The target is a toxin-antitoxin system toxin subunit from Bacteroidota.

Target sequence: MNKQTIISSIKAEKPYLEKHFGVKEIALFGSYSRDEQTENSDIDIFVSINKPSYRLLMGLYAYLEKKLNAKIDILRKGPHISERFLKQIHKDLIYV

Starting nanobody (VHH), numbered sequentially along the chain: EVQLVESGGGLVQPGGSLTLSCAASGSISNIIASAWYRQAPGKKRELVAGITDDGDIIYMDSVKGRFTISRDNAKNSVYLQMNSLRAEDTAVYYCAAYAYSALPFGTLKMYWGQGTLVTVSS

All structures and binding outcomes here were predicted by a model, and experiments might show something different.

The first variant, M110A, scored above the starting design and became the baseline. Met110 in the binder's CDR3 had rested against target Tyr61. Alanine kept that contact with only a methyl group, and binder Trp112 gained a contact with target Glu65. Trimming the long side chain may have let this end of the loop settle more closely against the target helix.

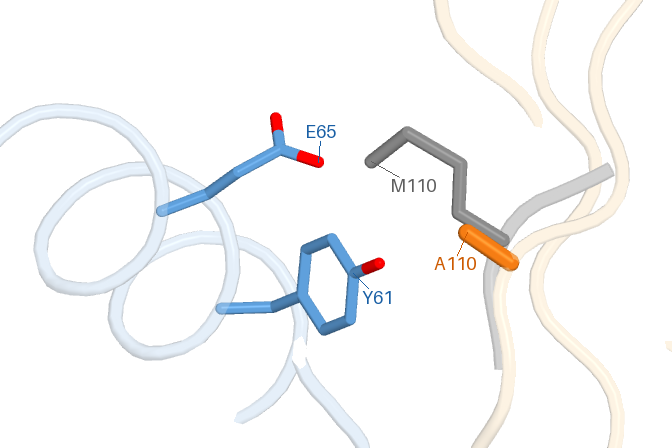
The M110A edit beside target Tyr61 and Glu65, with the old side chain in gray, the new one in orange and target residues in blue. Dashes in these pictures mark polar contacts in a single prediction; the text counts only contacts that most of the models share.

D54V, in CDR2, was predicted to be severely damaging. Binder Asp54 had only grazed target Tyr54, yet with valine there the model could not place the nanobody reliably. So slight a contact does not explain the loss. Aspartate often suits tight turns, and a β-branched hydrophobic residue may have disturbed the loop's shape.

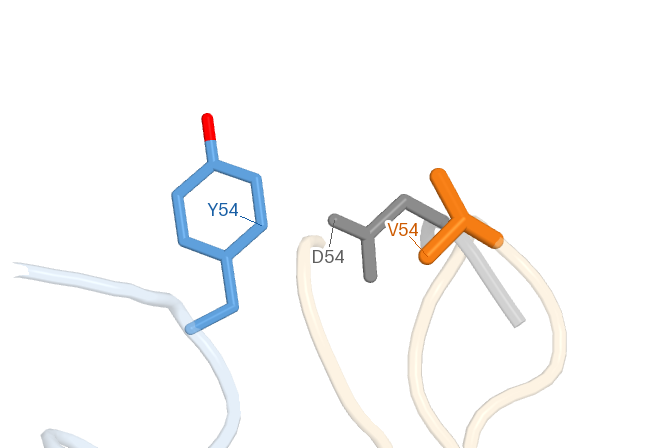
The D54V edit next to target Tyr54.

With T107H, the nanobody was far less likely to bind, by the model. Thr107 in CDR3 had lain against Asp73 on a target strand, and the histidine variant had no dependable binding arrangement. A rigid, polar ring may have fitted poorly alongside that strand.

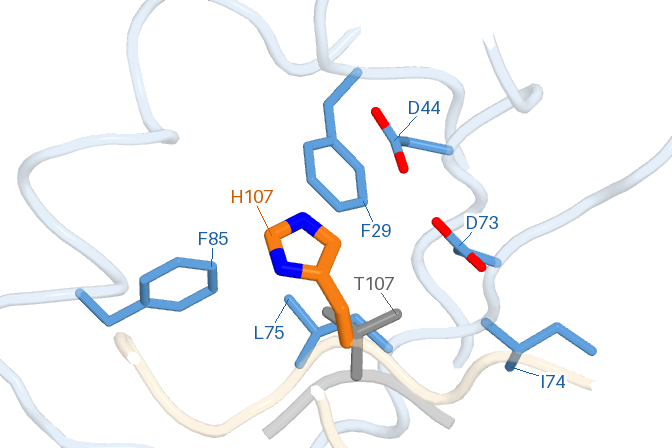
The T107H edit among target Phe29, Asp44, Asp73, Ile74, Leu75 and Phe85.

A35L+T107L scored far below the baseline. Ala35 in CDR1 had been just within reach of target Met58, while binder Thr107 had met target Asp73. The new complex was too uncertain to interpret. Leucine might have crowded the small space at position 35, but this variant alone could not separate the two edits.

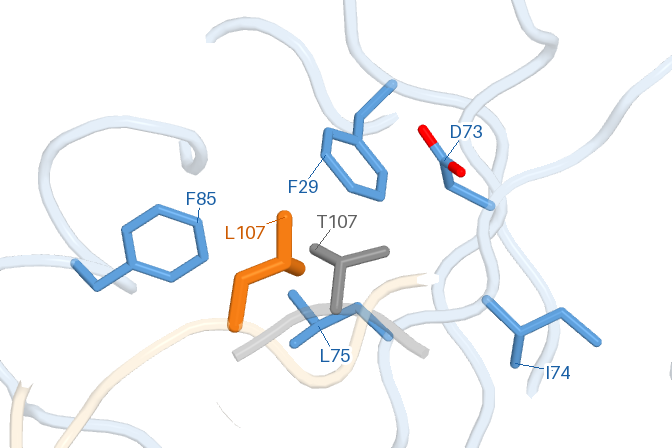
The T107L edit of this pair, with target Phe29, Asp73, Ile74, Leu75 and Phe85.

The CDR2 edit D56T was predicted to be highly damaging. Binder Asp56 had sat against target Arg55, and no reliable complex emerged with threonine. The edit removed a negative charge beside a positive side chain, so a lost electrostatic attraction was a plausible cause.

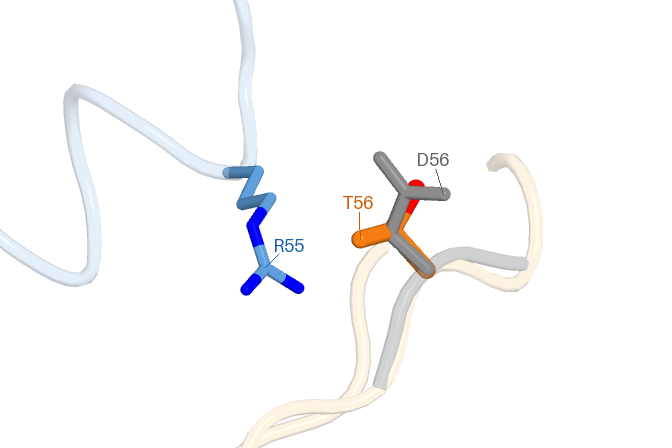
The D56T edit near target Arg55, with the variant laid onto the baseline's pose.

Y98V left the design much less likely to bind, by the model. Tyr98 in CDR3 had spanned Met58 and Tyr61, which form a hydrophobic patch on the target helix. With valine, the nanobody's position became uncertain. This short side chain, branched next to the backbone, probably could not reach far enough to cover the patch.

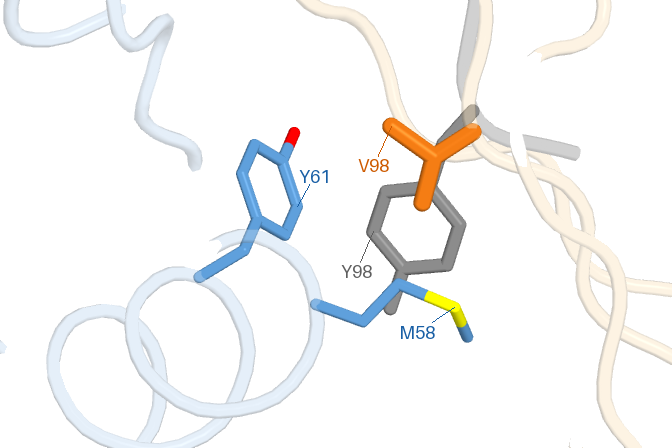
The Y98V edit facing target Met58 and Tyr61.

The T52D variant scored far below the baseline. Thr52 in CDR2 had leaned on target Tyr54, and the model found no convincing placement after the swap. Aspartate lacks threonine's methyl group and is costly to remove from water, which may have made it a poor neighbor for the aromatic ring.

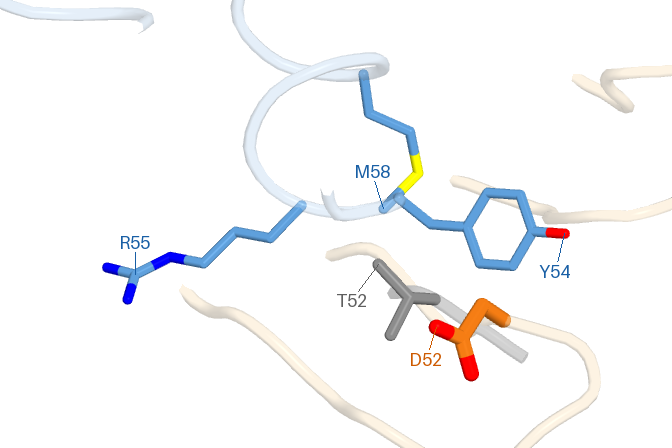
The T52D edit with target Tyr54, Arg55 and Met58.

Two CDR2 edits together, G50D+D56S, were predicted to be strongly damaging. Binder Gly50 had lightly brushed target Met58, and binder Asp56 had adjoined target Arg55. The variant gave no trustworthy structure of the complex. Adding a charge near the methionine or removing one near the arginine could each have been responsible.

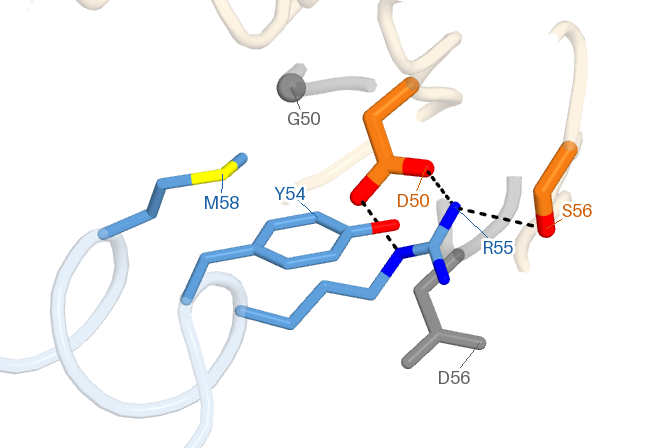
The G50D+D56S edits with target Tyr54, Arg55 and Met58.

D56Q also scored far below the baseline, which still carried only M110A. The contact with target Arg55 gave way to an unresolved binding arrangement. Glutamine is longer and more flexible than threonine, but both are neutral, so their similar results supported the inference that charge mattered at binder position 56.

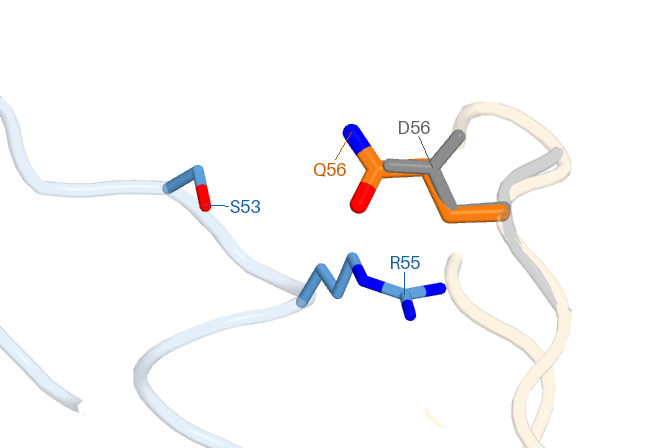
The D56Q edit near target Ser53 and Arg55, with the variant laid onto the baseline's pose.

D53K made the nanobody far more likely to bind, by the model, and was carried forward. Asp53 in CDR2 had scarcely reached target Tyr54, whereas lysine lay against it, as its long aliphatic stem and positive tip are suited to do. Binder Asp56 now formed a salt bridge with target Arg55, and binder Leu108 gained contacts with target Leu57 and Tyr61. In the framework, Tyr37 left target Ala62, and Lys44 and Glu46 left target Lys66, the latter breaking a salt bridge. These scattered changes suggested that the whole nanobody had shifted in favor of its loops.

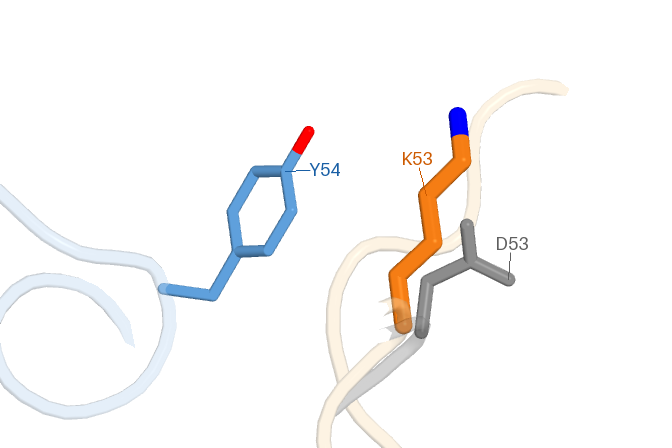
The D53K edit beside target Tyr54.

On this new baseline, D54F was predicted to be very damaging. Binder Asp54 now rested on target Tyr54, but putting a second aromatic ring there left the model unable to settle on a complex. Both valine and phenylalanine had fared badly, suggesting that the loop depended on aspartate's polarity or turn geometry.

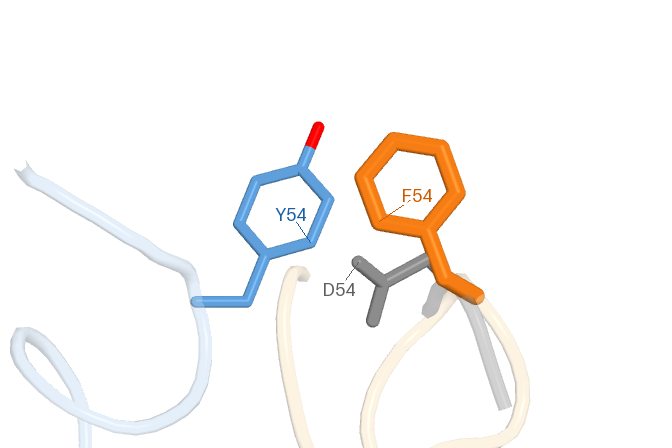
The D54F edit near target Tyr54, with the variant laid onto the baseline's pose.

K109S scored about level with the baseline and was not kept. Lys109 in CDR3 had formed salt bridges with target Asp42 and Asp73, and serine replaced them with a hydrogen bond to Asp73. Elsewhere, binder Ile58 gained a contact with target Met58, and binder Asp56 lost its salt bridge to target Arg55. The new interactions apparently made up for the missing ion pairs.

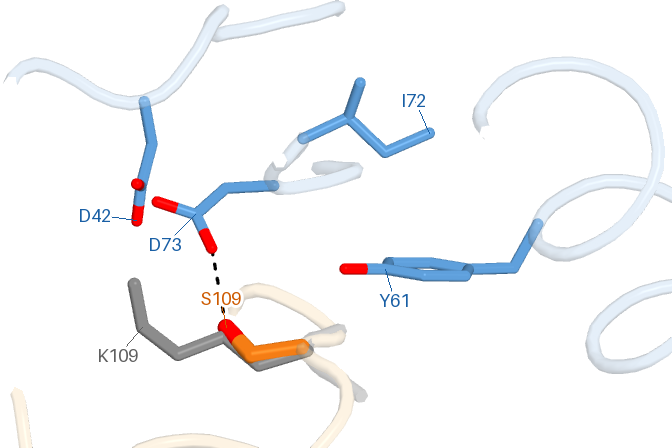
The K109S edit with target Asp42, Tyr61, Ile72 and Asp73.

At the same position, K109L scored below the baseline. Leucine still touched target Asp73 but could form neither salt bridge, although binder Ile58 again reached target Met58. Taken with the serine result, this suggested that the acidic patch needed a polar partner, though not necessarily a charged one.

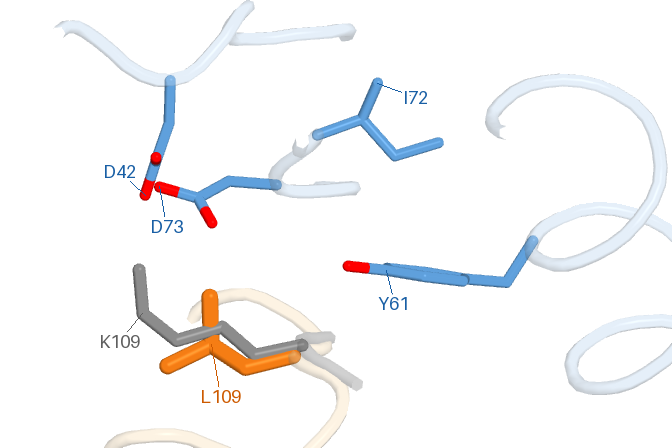
The K109L edit with target Asp42, Tyr61, Ile72 and Asp73.

The CDR3 pair Y98L+T107L was predicted to be advantageous, and both edits joined the baseline. Leu98 preserved the contacts with target Met58 and Tyr61, plausibly because it reaches farther than valine. Leu107 lay against target Asp73 and Leu75, without threonine's contact with Ile74. Binder Thr52 and Ile58 closed onto target Met58, and framework Leu47 met target Ala62. In exchange, target Tyr61 lost its contact with binder Leu108 and its hydrogen bond to the backbone of binder Ala110.

Neither edit could be credited alone. The result did show that Leu107 could be accommodated, which cast suspicion on A35L in the earlier pair, although the baseline had changed in between.

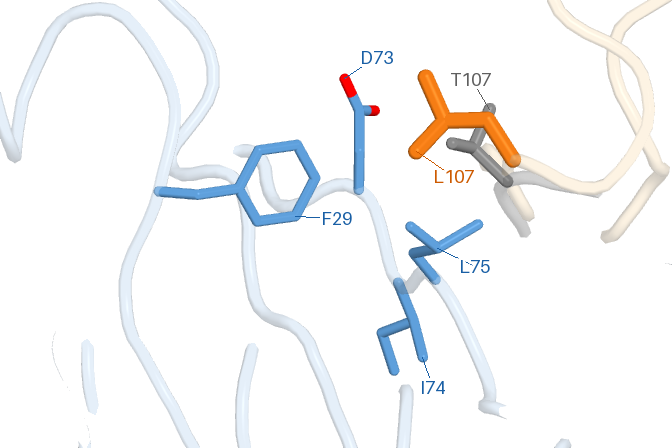
The T107L edit of this pair, with target Phe29, Asp73, Ile74 and Leu75.

I57L was predicted to be tolerated, with no clear gain, and the baseline kept isoleucine. This CDR2 residue hydrogen-bonded to target Arg55 through its backbone both before and after, which probably explains why the side-chain swap mattered little. Binder Thr52 lost its contact with target Met58 at no evident cost.

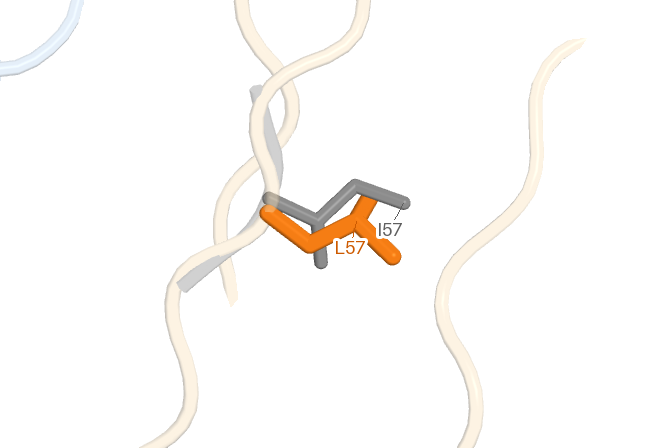
The I57L edit, with no target residue close enough to be drawn.

The L108F variant was less likely to bind, by the model. Leu108 in CDR3 had nestled against target Leu57 and Ile74 while making a backbone-to-backbone hydrogen bond with Ile74. Phenylalanine retained all of this and also reached target Tyr61, but neighboring binder Lys109 lost its salt bridge to target Asp42. The larger ring may have pushed the loop out of its preferred position.

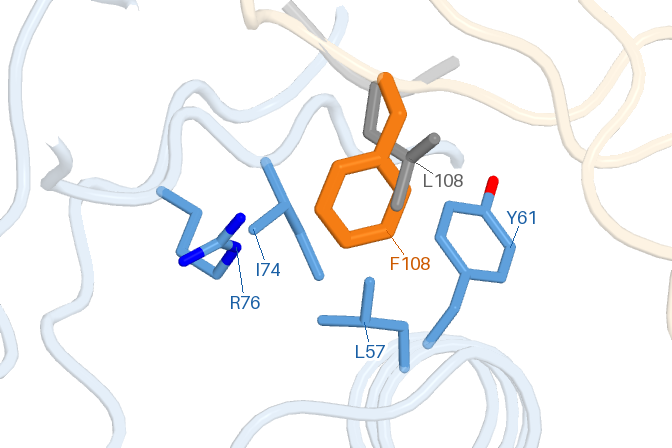
The L108F edit among target Leu57, Tyr61, Ile74 and Arg76.

Y100R+G106D, both in CDR3, scored below the baseline. Position 100 traded a glancing contact with target Leu57 for one with target Tyr54. Binder Gly106 had skimmed target Ile74, Leu75, Arg76, His80 and Ile81, and aspartate there made a salt bridge with Arg76. Framework Lys44 and Glu46 picked up target Asn69 and Lys66, respectively, but binder Leu98 came away from target Met58. That lost hydrophobic contact may have outweighed the polar gains, though the edits were not tested separately.

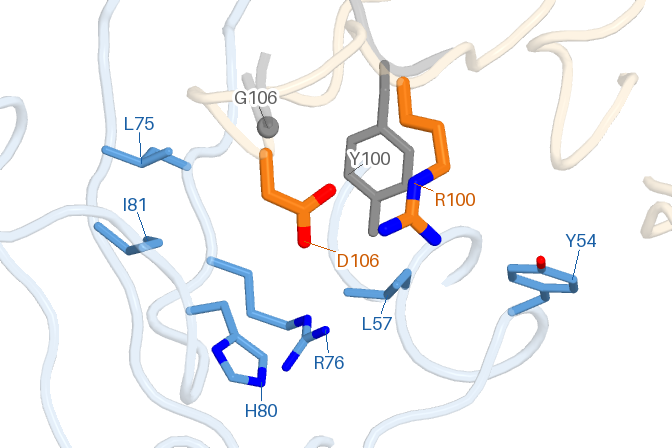
The Y100R+G106D edits with target Tyr54, Leu57, Leu75, Arg76, His80 and Ile81.

With G50S, the design was about as likely to bind as before, by the model, and the edit was not adopted. Serine made fuller contact with target Met58 than glycine had. However, binder Thr52 withdrew from target Arg55 and Met58, and binder Leu47 from target Ala62, so the gain and losses appeared to cancel.

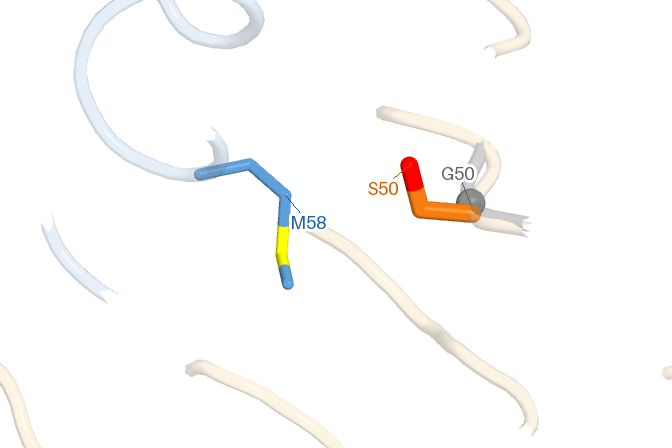
The G50S edit beside target Met58.

G106F was predicted to be tolerated without improving on the baseline, which stayed unchanged. Glycine's faint contacts along the target strand and adjoining loop gave way to a ring resting on target His80. There seemed to be room for bulk at this spot, but little reward for it.

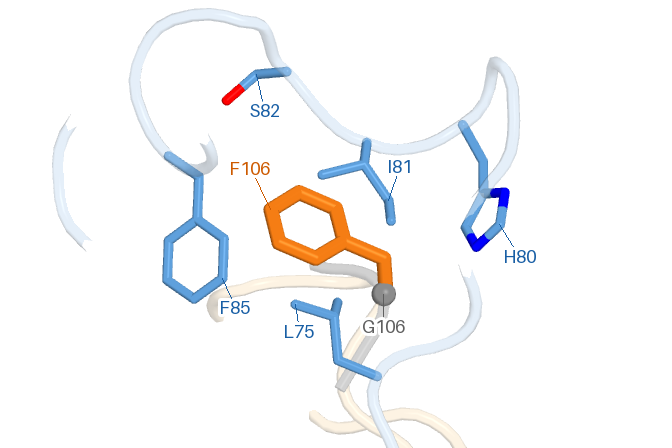
The G106F edit with target Leu75, His80, Ile81, Ser82 and Phe85.

The best design overall was M110A+D53K+Y98L+T107L. It scored far above the start, and its interface was predicted with confidence.

Final sequence: EVQLVESGGGLVQPGGSLTLSCAASGSISNIIASAWYRQAPGKKRELVAGITKDGDIIYMDSVKGRFTISRDNAKNSVYLQMNSLRAEDTAVYYCAALAYSALPFGLLKAYWGQGTLVTVSS

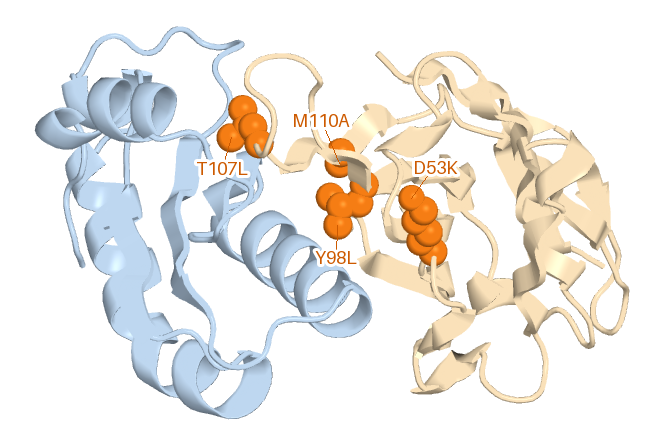
The whole final complex, with the target in pale blue, the binder in pale orange and the side chains that differ from the start as orange spheres.

The predictions favored a binder that covered the target's helical face at Tyr54, Arg55, Leu57, Met58 and Tyr61 while pairing with its strand from Asp73 to Leu75. On the helix, Ile32 and Ala33 of CDR1 and Thr52 and Ile58 of CDR2 supplied close packing. The favored CDR2 also had lysine at 53 against target Tyr54, aspartate at 54, and a negative charge at 56 beside target Arg55, which the backbone of binder residue 57 held as well. In CDR3, position 98 called for a hydrophobic side chain long enough to reach target Met58 and Tyr61, and small alanine was preferred to methionine at 110. Framework Tyr37 and Leu47 extended the interface to target Ala62, and framework Arg45 formed a salt bridge with target Glu65.

Along the strand, the predictions favored binder Leu107 in combination with Leu98, and Leu108 with its backbone bonded to target Ile74. Binder position 109 needed a hydrogen-bond donor, such as lysine or serine, facing target Asp73. The binder changes to avoid, by the model, were an acid at 52, hydrophobic residues at 54 or 109, neutral replacements at 56, valine at 98, histidine at 107 and phenylalanine at 108.